User: The target is the ribosomal processing cysteine protease Prp from Eubacteriales.

Target sequence: MTTITYTEHDLVIDGHSGNPIVCTGISAISQMVANFVEERGWADVIVSDGHLEIRNVPDEHCGNALFQAMVIAFEDIAVQYPDCVKIVIE

Starting nanobody, numbered sequentially like the target: QVQLVESGGGLVQPGGSLRLSCAASGFIDDFYGMNWYRQVPGQGLEWVTSIYKYGLKFYADSVKGRFTVSRDNPKSTVSLQMNSLKPEDTGVYYCMALEYSEFGEEHWGQGTQVTVSS

Co-folded model of the target and the binder:
């Protein structure tokens, strides 16, 4: 089970989905976003095996096209693979 | 071409409430994200809230706990319930729809004025 947790200013992706296709999809999206935001100084990124954090995202970037596209993609994956991916908003 | 029309703005006293509505010319089932932004006088455009196709909702810190976004797909509308309004909430409120086809062709309304003043 991969858990994608949104908090006020943070995104945490933790755990393995148990499905290689789903893991690849989540990894591709999350790494693209993480690299993009880190390069621009929009957020802090922490990476380890089966774990990704995007921290301290300002409100003005929560409404930008990159974050919205990421949210849409994760929502679609979670709906299609509910036994593999869970989305939590705290 | 998709058209969005905001309504429900007006003048209200501090502590009051307003309900904004955003009507789309087509079925909003095809939109993955519906958003509210505001233009505060003397400042840039500020993101307020988003509601996504399957029900995820996000709020800016300045409005969390006071504003509630909802969508009514059969009526092709998105609503913003604004409670406990403050003078700093004054501005022009725009709705924006993200169309699916390429992960977010943006469609913007023309805005509705909200004024919070004594």
């Amino acid at each position: 089970m991969t858990t994608i947790t949104y908090t006020e200013h943070d995104l945490v992706i933790d755990g393995h989905s148990g499905n290689p296709i789903v893991c690849t999809g989540i990894s591709a999206i999350s790494q693209m976003v993480a690299n993009f935001v880190e390069e621009r100084g929009w957020a802090d990124v922490i990476v380890s095996d089966g774990h990704l954090e995007i921290r301290n995202v300002p409100d003005e970037h929560c409404g930008n096209a990159l974050f919205q596209a990421m949210v849409i993609a994760f929502e679609d994956i979670a709906v299609q693979y509910p036994d593999c991916v869970k989305i939590v908003i705290e | 071409q998709v058209q969005l029309v905001e309504s429900g703005g007006g003048l209200v006293q501090p502590g009051g409430s307003l309900r904004l509505s955003c009507a789309a010319s087509g079925f909003i089932d095809d939109f993955y994200g519906m958003n509210w932004y505001r233009q505060v006088p003397g400042q840039g455009l500020e993101w307020v809230t988003s509601i996504y196709k399957y029900g995820l909702k996000f709020y800016a810190d300045s409005v969390k706990g006071r504003f509630t976004v909802s969508r009514d797909n059969p009526k092709s509308t998105v609503s913003l319930q604004m409670n406990s309004l403050k003078p700093e909430d004054t501005g022009v409120y725009y709705c924006m729809a993200l169309e699916y086809s390429e992960f977010g062709e943006e469609h913007w309304g023309q805005g509705t004025q909200v004024t919070v003043s004594s």

Expert: All structures and outcomes here are computed, and none is measured.

User: Does binding survive p.Phe31Asn/p.Gly33Ala/p.Gly104Tyr intact?

Expert: Yes, and it is predicted to improve. In CDR3, Tyr104 packs against the target's helical Ala69, where glycine made no lasting contact. In CDR1, Ala33 grazes target Gln68 and Ile72, position 31 stays uninvolved, and Tyr32 leaves Ile72. The added packing may help, though no edit is isolated. This becomes the incumbent, the design to beat.

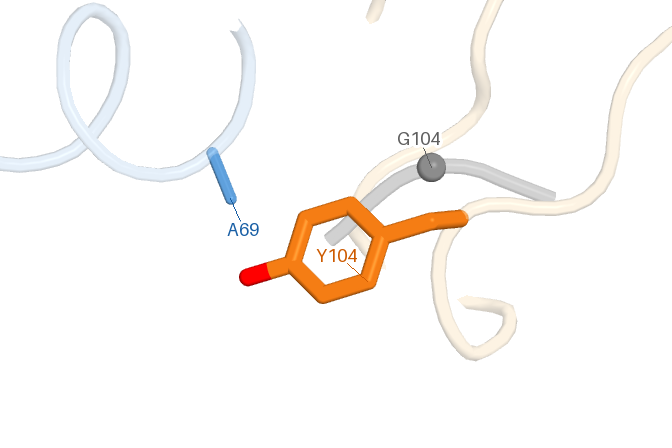
The p.Gly104Tyr edit beside target Ala69, with the old side chain gray, the new orange and target residues blue. Only one of the repeated predictions is pictured each time, with dashes for its possible hydrogen bonds; some don't hold up in repeat predictions, and the text doesn't count them.

User: Sort p.Tyr52Arg/p.Tyr54Phe/p.Leu98Phe: stronger binder, weaker binder, or no change?

Expert: Much weaker, by prediction, with no reliable pose. In the incumbent, CDR2's Tyr52 covers target Gln68, Val71 and Ile72, Tyr54 meets Glu75 and Val79, and CDR3's Leu98 touches Gln68. Charged arginine plausibly suits Tyr52's largely nonpolar patch poorly.

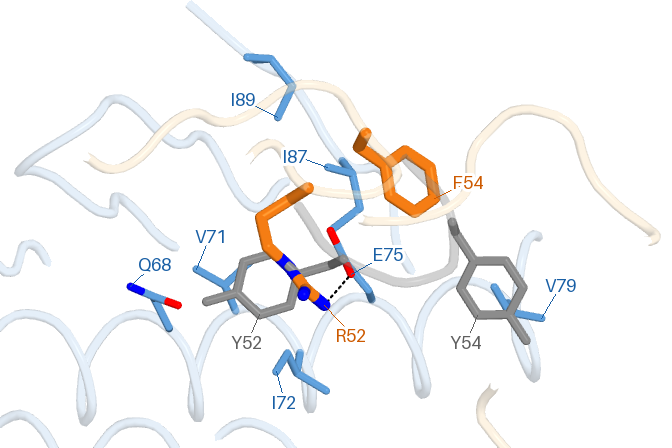
The p.Tyr52Arg/p.Tyr54Phe edits near target Gln68, Val71, Ile72, Glu75 and Val79.

User: Does p.Gly55Pro/p.Lys57Gly/p.Phe58Trp make a better binder?

Expert: No, a worse one in the model. Gly55's backbone hydrogen bond to target Glu75 disappears, perhaps because proline has no amide hydrogen to donate. Trp58 keeps phenylalanine's contacts with target Tyr6 and Val71, and position 57 remains marginal. The pose shifts, costing the binder's Asn35 and Tyr37 their hydrogen bonds.

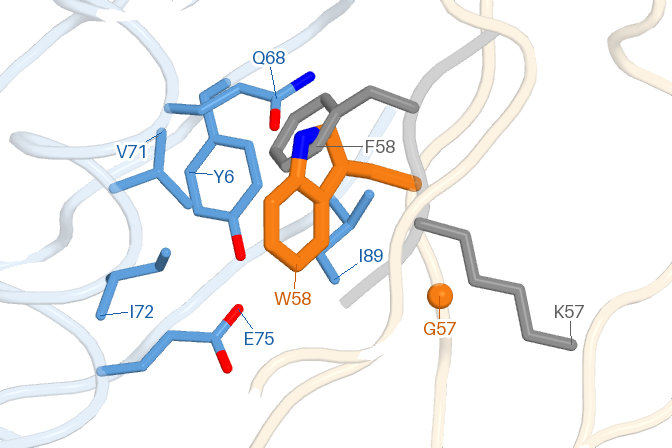
The p.Phe58Trp/p.Lys57Gly edits near target Tyr6, Val71 and Ile89.

User: Does p.Tyr52Leu/p.Leu56Ile/p.Phe58Leu render the binder less effective?

Expert: Yes, it is predicted to be less effective. Leu52 loses target Val71, Ile56 trades Ile87 and Ile89 for Tyr6, and Leu58 moves from Tyr6 and Val71 to Glu8. Despite new hydrogen bonds elsewhere, binder residues 53 to 55 lose their backbone bonds to target Glu75, a likely cost.

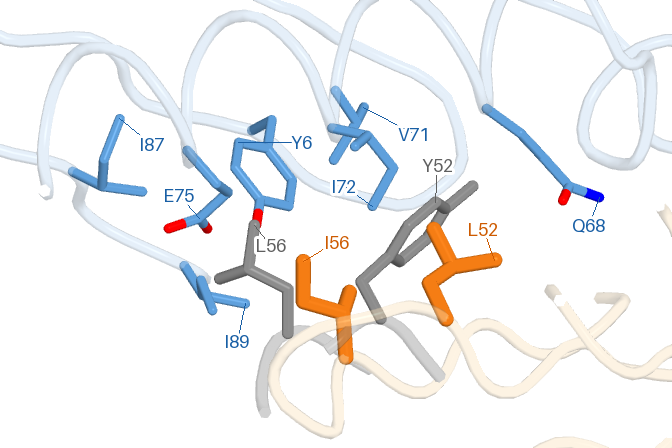
The p.Leu56Ile/p.Tyr52Leu edits near target Tyr6, Val71, Glu75, Ile87 and Ile89.

User: Does binding come through p.Glu99Asp intact?

Expert: Yes, predicted binding is about the same. Neither acid at this CDR3 position holds a contact with the target, so shortening it seems to matter little. The incumbent stays.

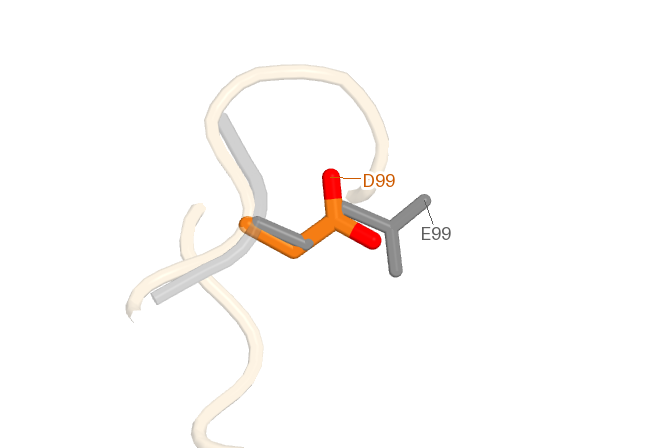
The p.Glu99Asp edit, with no target residue near enough to draw.

User: Is p.Tyr104Phe stronger, weaker or unchanged?

Expert: Essentially unchanged in predicted binding. Phenylalanine rests on target Ala69 as tyrosine does, suggesting that the hydroxyl is dispensable. The incumbent keeps Tyr104.

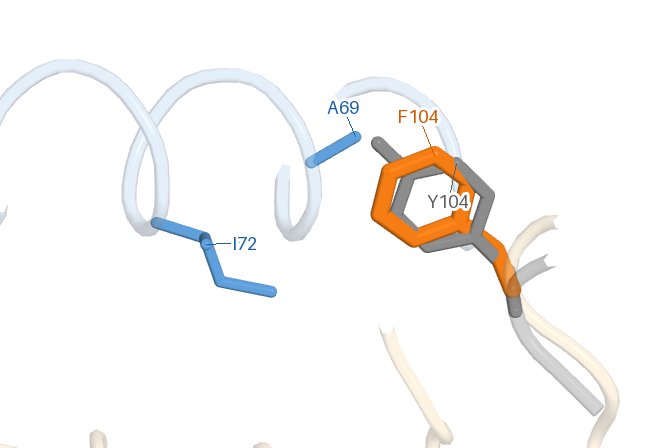
The p.Tyr104Phe edit beside target Ala69 and Ile72.

User: Does p.Ser50Met improve the binder?

Expert: No, its computed binding is worse. The incumbent's Ser50, in CDR2, only brushes target Gln68, while methionine packs against both Cys62 and Gln68. However, Gly55 loses its bond to target Glu75, and Leu56 leaves Glu75 and Ile87. The extra bulk may lever the loop away.

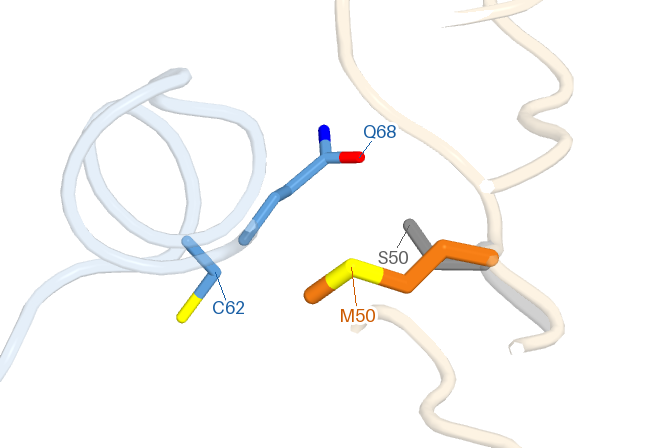
The p.Ser50Met edit beside target Cys62 and Gln68.

User: Does p.Tyr52Leu/p.Gly55Asn/p.Leu56Phe make it less effective?

Expert: Yes, far less, the model predicts. Phe56 keeps leucine's partners, target Glu75, Ile87 and Ile89, but Leu52 misses Ile72. Asn55 lacks glycine's backbone bond to Glu75, and binder residues 53 and 54 lose theirs too. Glycine may allow a turn that other residues strain, though these edits cannot be separated.

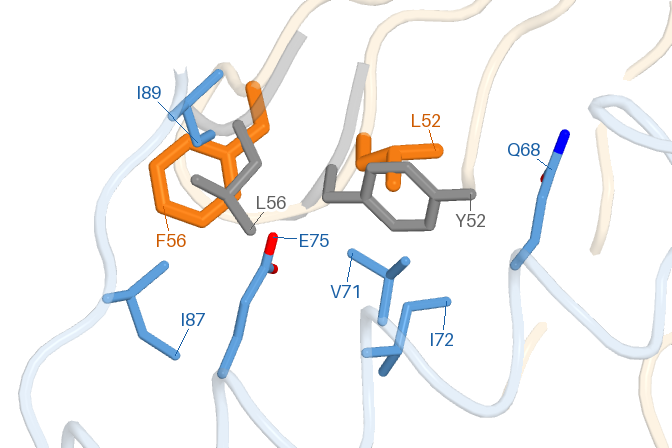
The p.Leu56Phe/p.Tyr52Leu edits near target Ile72, Glu75, Ile87 and Ile89.

User: Does binding survive p.Leu56Thr?

Expert: Yes, and the prediction improves. Leucine packs against target Glu75, Ile87 and Ile89. Threonine gives up Ile87, keeps Ile89, adds Val71, and hydrogen-bonds to Glu75 through both backbone and side chain. Its hydroxyl and methyl seem to suit this border between an acid and nonpolar residues. The binder's Ser50 and Tyr52 also gain hydrogen bonds to target Gln68. This is the new incumbent.

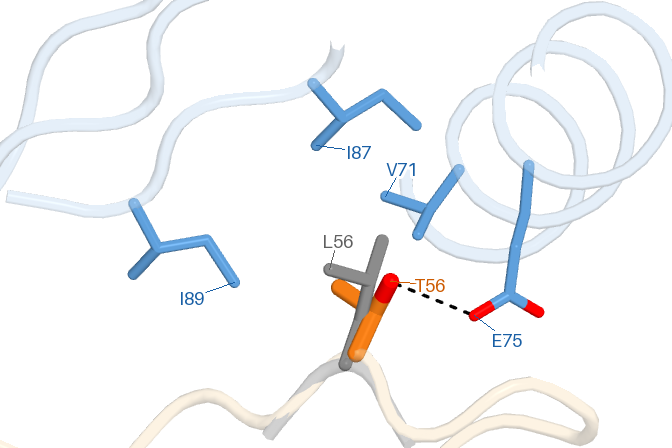
The p.Leu56Thr edit among target Val71, Glu75, Ile87 and Ile89.

User: Which bin takes p.Asn35Gly/p.Lys53Glu/p.Tyr54Asn: stronger, weaker or no change?

Expert: Weaker, with a large predicted drop. Gly35 cannot make asparagine's hydrogen bond to target Gln68. Asn54 bonds to target Glu75 but loses Val79, and the backbone bonds from binder residues 53 to 56 to Glu75 all vanish. Replacing lysine with an acid near that glutamate may add repulsion.

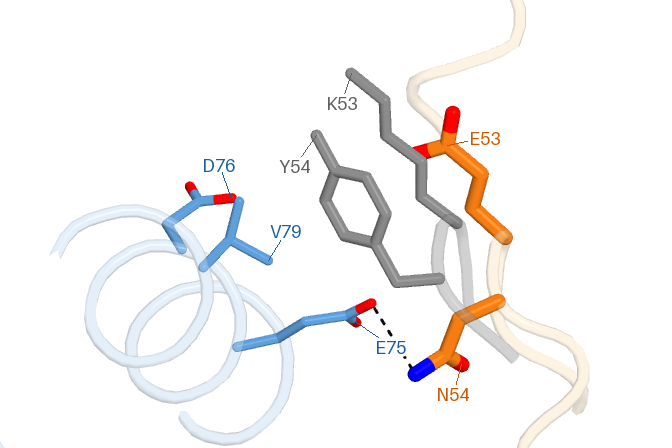
The p.Tyr54Asn/p.Lys53Glu edits near target Glu75, Asp76 and Val79.

User: Is the binder better with p.Asn35Thr/p.Tyr52Ile/p.Phe58Tyr?

Expert: No, it is predicted to be worse. Thr35 preserves the bond to target Gln68, but Ile52 abandons Gln68 and Ile72, touching Val71 and Glu75. Tyr58 keeps target Tyr6 and swaps Phe67 and Val71 for Ile89. The binder's Lys53 gains a salt bridge to target Asp76, apparently too little compensation, while Tyr54 loses its backbone bond to Glu75.

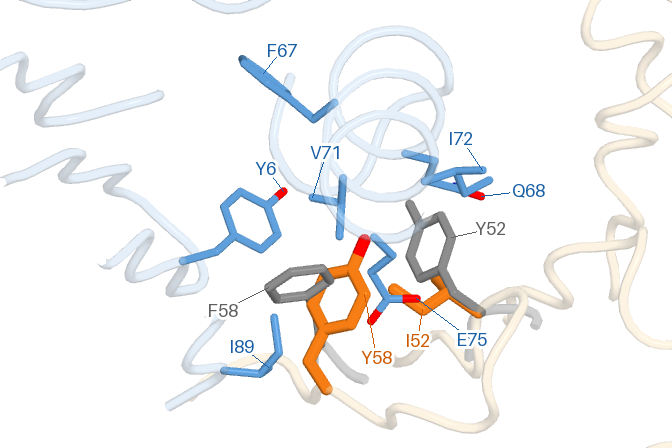
The p.Tyr52Ile/p.Phe58Tyr edits near target Tyr6, Gln68, Val71, Ile72 and Ile89.

User: Does p.Ser50Arg/p.Tyr52Arg/p.Tyr100Ala reduce its effectiveness?

Expert: Yes, sharply in the prediction, which finds no dependable pose. The incumbent's Ser50 and Tyr52 hydrogen-bond to target Gln68, and its Tyr52 and Tyr100 lie against Ile72. Two long, charged arginines probably fit that close-packed helix face badly.

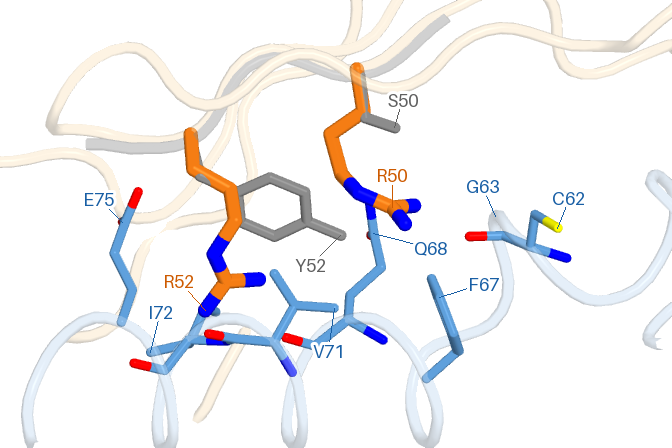
The p.Tyr52Arg/p.Ser50Arg edits laid onto the incumbent's pose, near target Cys62, Gln68, Val71 and Ile72.

User: Does binding withstand p.Tyr52Asp/p.Phe58Asp/p.Leu98Ile?

Expert: No, it is predicted to weaken greatly, and the pose is too uncertain to assign contacts. Acids replace the binder's rings over target Tyr6, Phe67, Val71 and Ile72, where burying charge would likely be costly. Any effect of changing Leu98, which touches target Gln68, is hidden.

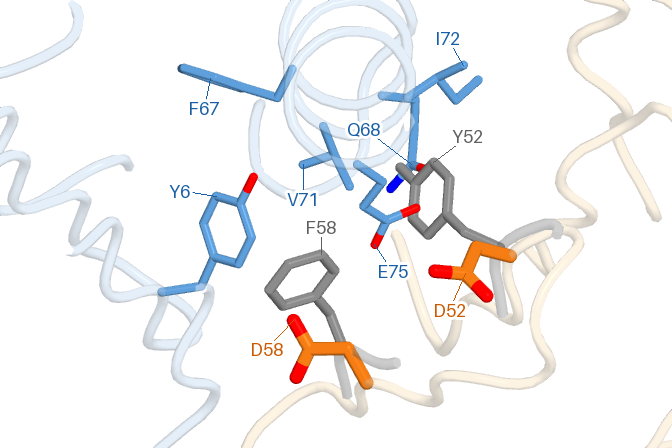
The p.Tyr52Asp/p.Phe58Asp edits near target Tyr6, Phe67, Val71 and Ile72.

User: Sort p.Ile28Thr/p.Asp30Glu/p.Phe58Leu: stronger, weaker or no change?

Expert: A stronger predicted binder. CDR1 positions 28 and 30 make no lasting target contact before or after. Leu58 keeps target Tyr6 and exchanges Phe67 and Val71 for Ile89. Framework Trp47 and Asp61 gain contacts with target Glu8, while Ser50 and Tyr52 lose their bonds to Gln68. The source of the gain is unclear, but Leu58, also present in the weaker fourth round, is evidently tolerated here. This becomes the incumbent.

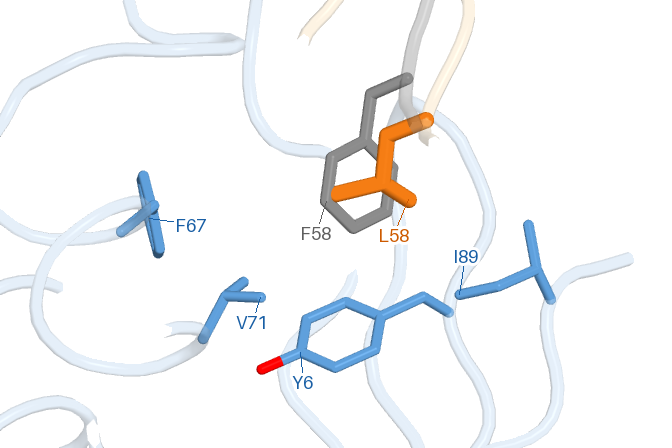
The p.Phe58Leu edit near target Tyr6, Phe67, Val71 and Ile89.

User: Does p.Lys57Ile/p.Tyr100Gly/p.Phe103Gly make it a better binder?

Expert: Yes, according to the prediction. Ile57 just skims target Ile89, as lysine does, and position 103 stays out of contact. Gly100 and Tyr104 give up packing on target Ile72, while Leu98 gains Ala65. These contacts do not readily explain the improvement. All three edits join the incumbent.

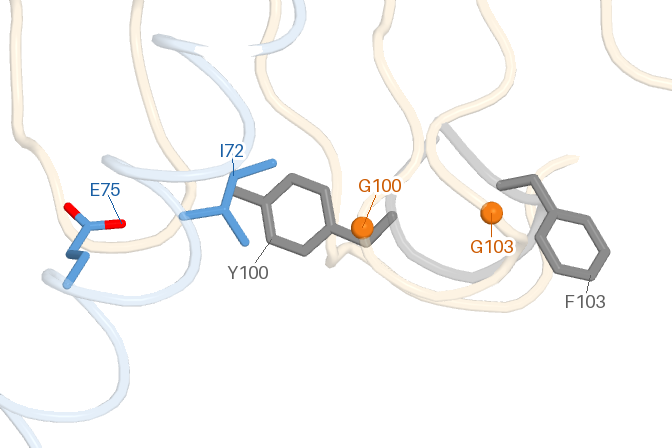
The p.Tyr100Gly/p.Phe103Gly edits near target Ile72 and Glu75.

User: Does p.Lys53Arg/p.Thr56Leu/p.Tyr104Leu leave it less effective?

Expert: Yes, predicted binding is far weaker. Leu104 still meets target Ala69, and Leu56 packs against Tyr6, Val71 and Ile89, but both of threonine's hydrogen bonds to Glu75 go. So do the backbone bonds from binder positions 53 and 55. That fits the ninth round's preference for threonine, though the other edits may share responsibility.

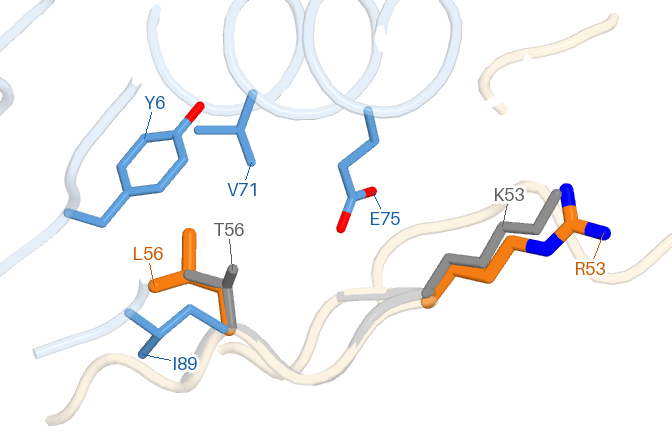
The p.Thr56Leu/p.Lys53Arg edits near target Tyr6, Val71, Glu75 and Ile89, with the old binder laid onto the new pose.

User: Which design comes out best?

Expert: The one carrying the edits of rounds one, nine, fourteen and fifteen. It is predicted to bind far better than the starting design, with a confidently modelled interface.

Its sequence: QVQLVESGGGLVQPGGSLRLSCAASGFTDENYAMNWYRQVPGQGLEWVTSIYKYGTILYADSVKGRFTVSRDNPKSTVSLQMNSLKPEDTGVYYCMALEGSEGYEEHWGQGTQVTVSS

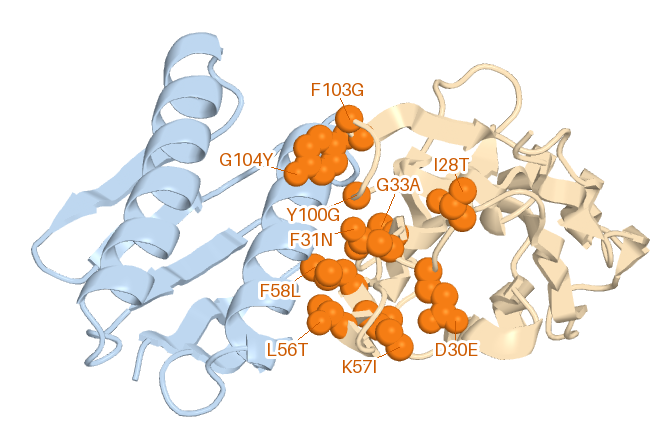
The whole final complex, with the target pale blue, the binder pale orange and side chains that differ from the start as orange spheres.

User: What does this target want from a binder?

Expert: The predictions favor a CDR2 turn that wraps the target's helical Glu75 in backbone hydrogen bonds from Lys53, Tyr54, Gly55 and Thr56. Threonine at 56, adding a side-chain bond, is the only improvement traced to one edit.

They also favor Tyr52 across target Gln68, Val71 and Ile72, and a hydrophobic residue at binder position 58 against the strand bearing target Tyr6. In the best design, polar Asn35 and Tyr37 hydrogen-bond to target Gln68, Trp47 covers the target's Cys62 and Gly63 loop, and Leu98 meets Ala65 and Gln68. Either tyrosine or phenylalanine at binder position 104 suits target Ala69.

They disfavor bulk at binder position 50, charge at 52 or 58, and replacing Tyr52 or Gly55, although only the first is tested alone. Above all, they argue against gaining packing at the expense of the hydrogen bonds to target Glu75.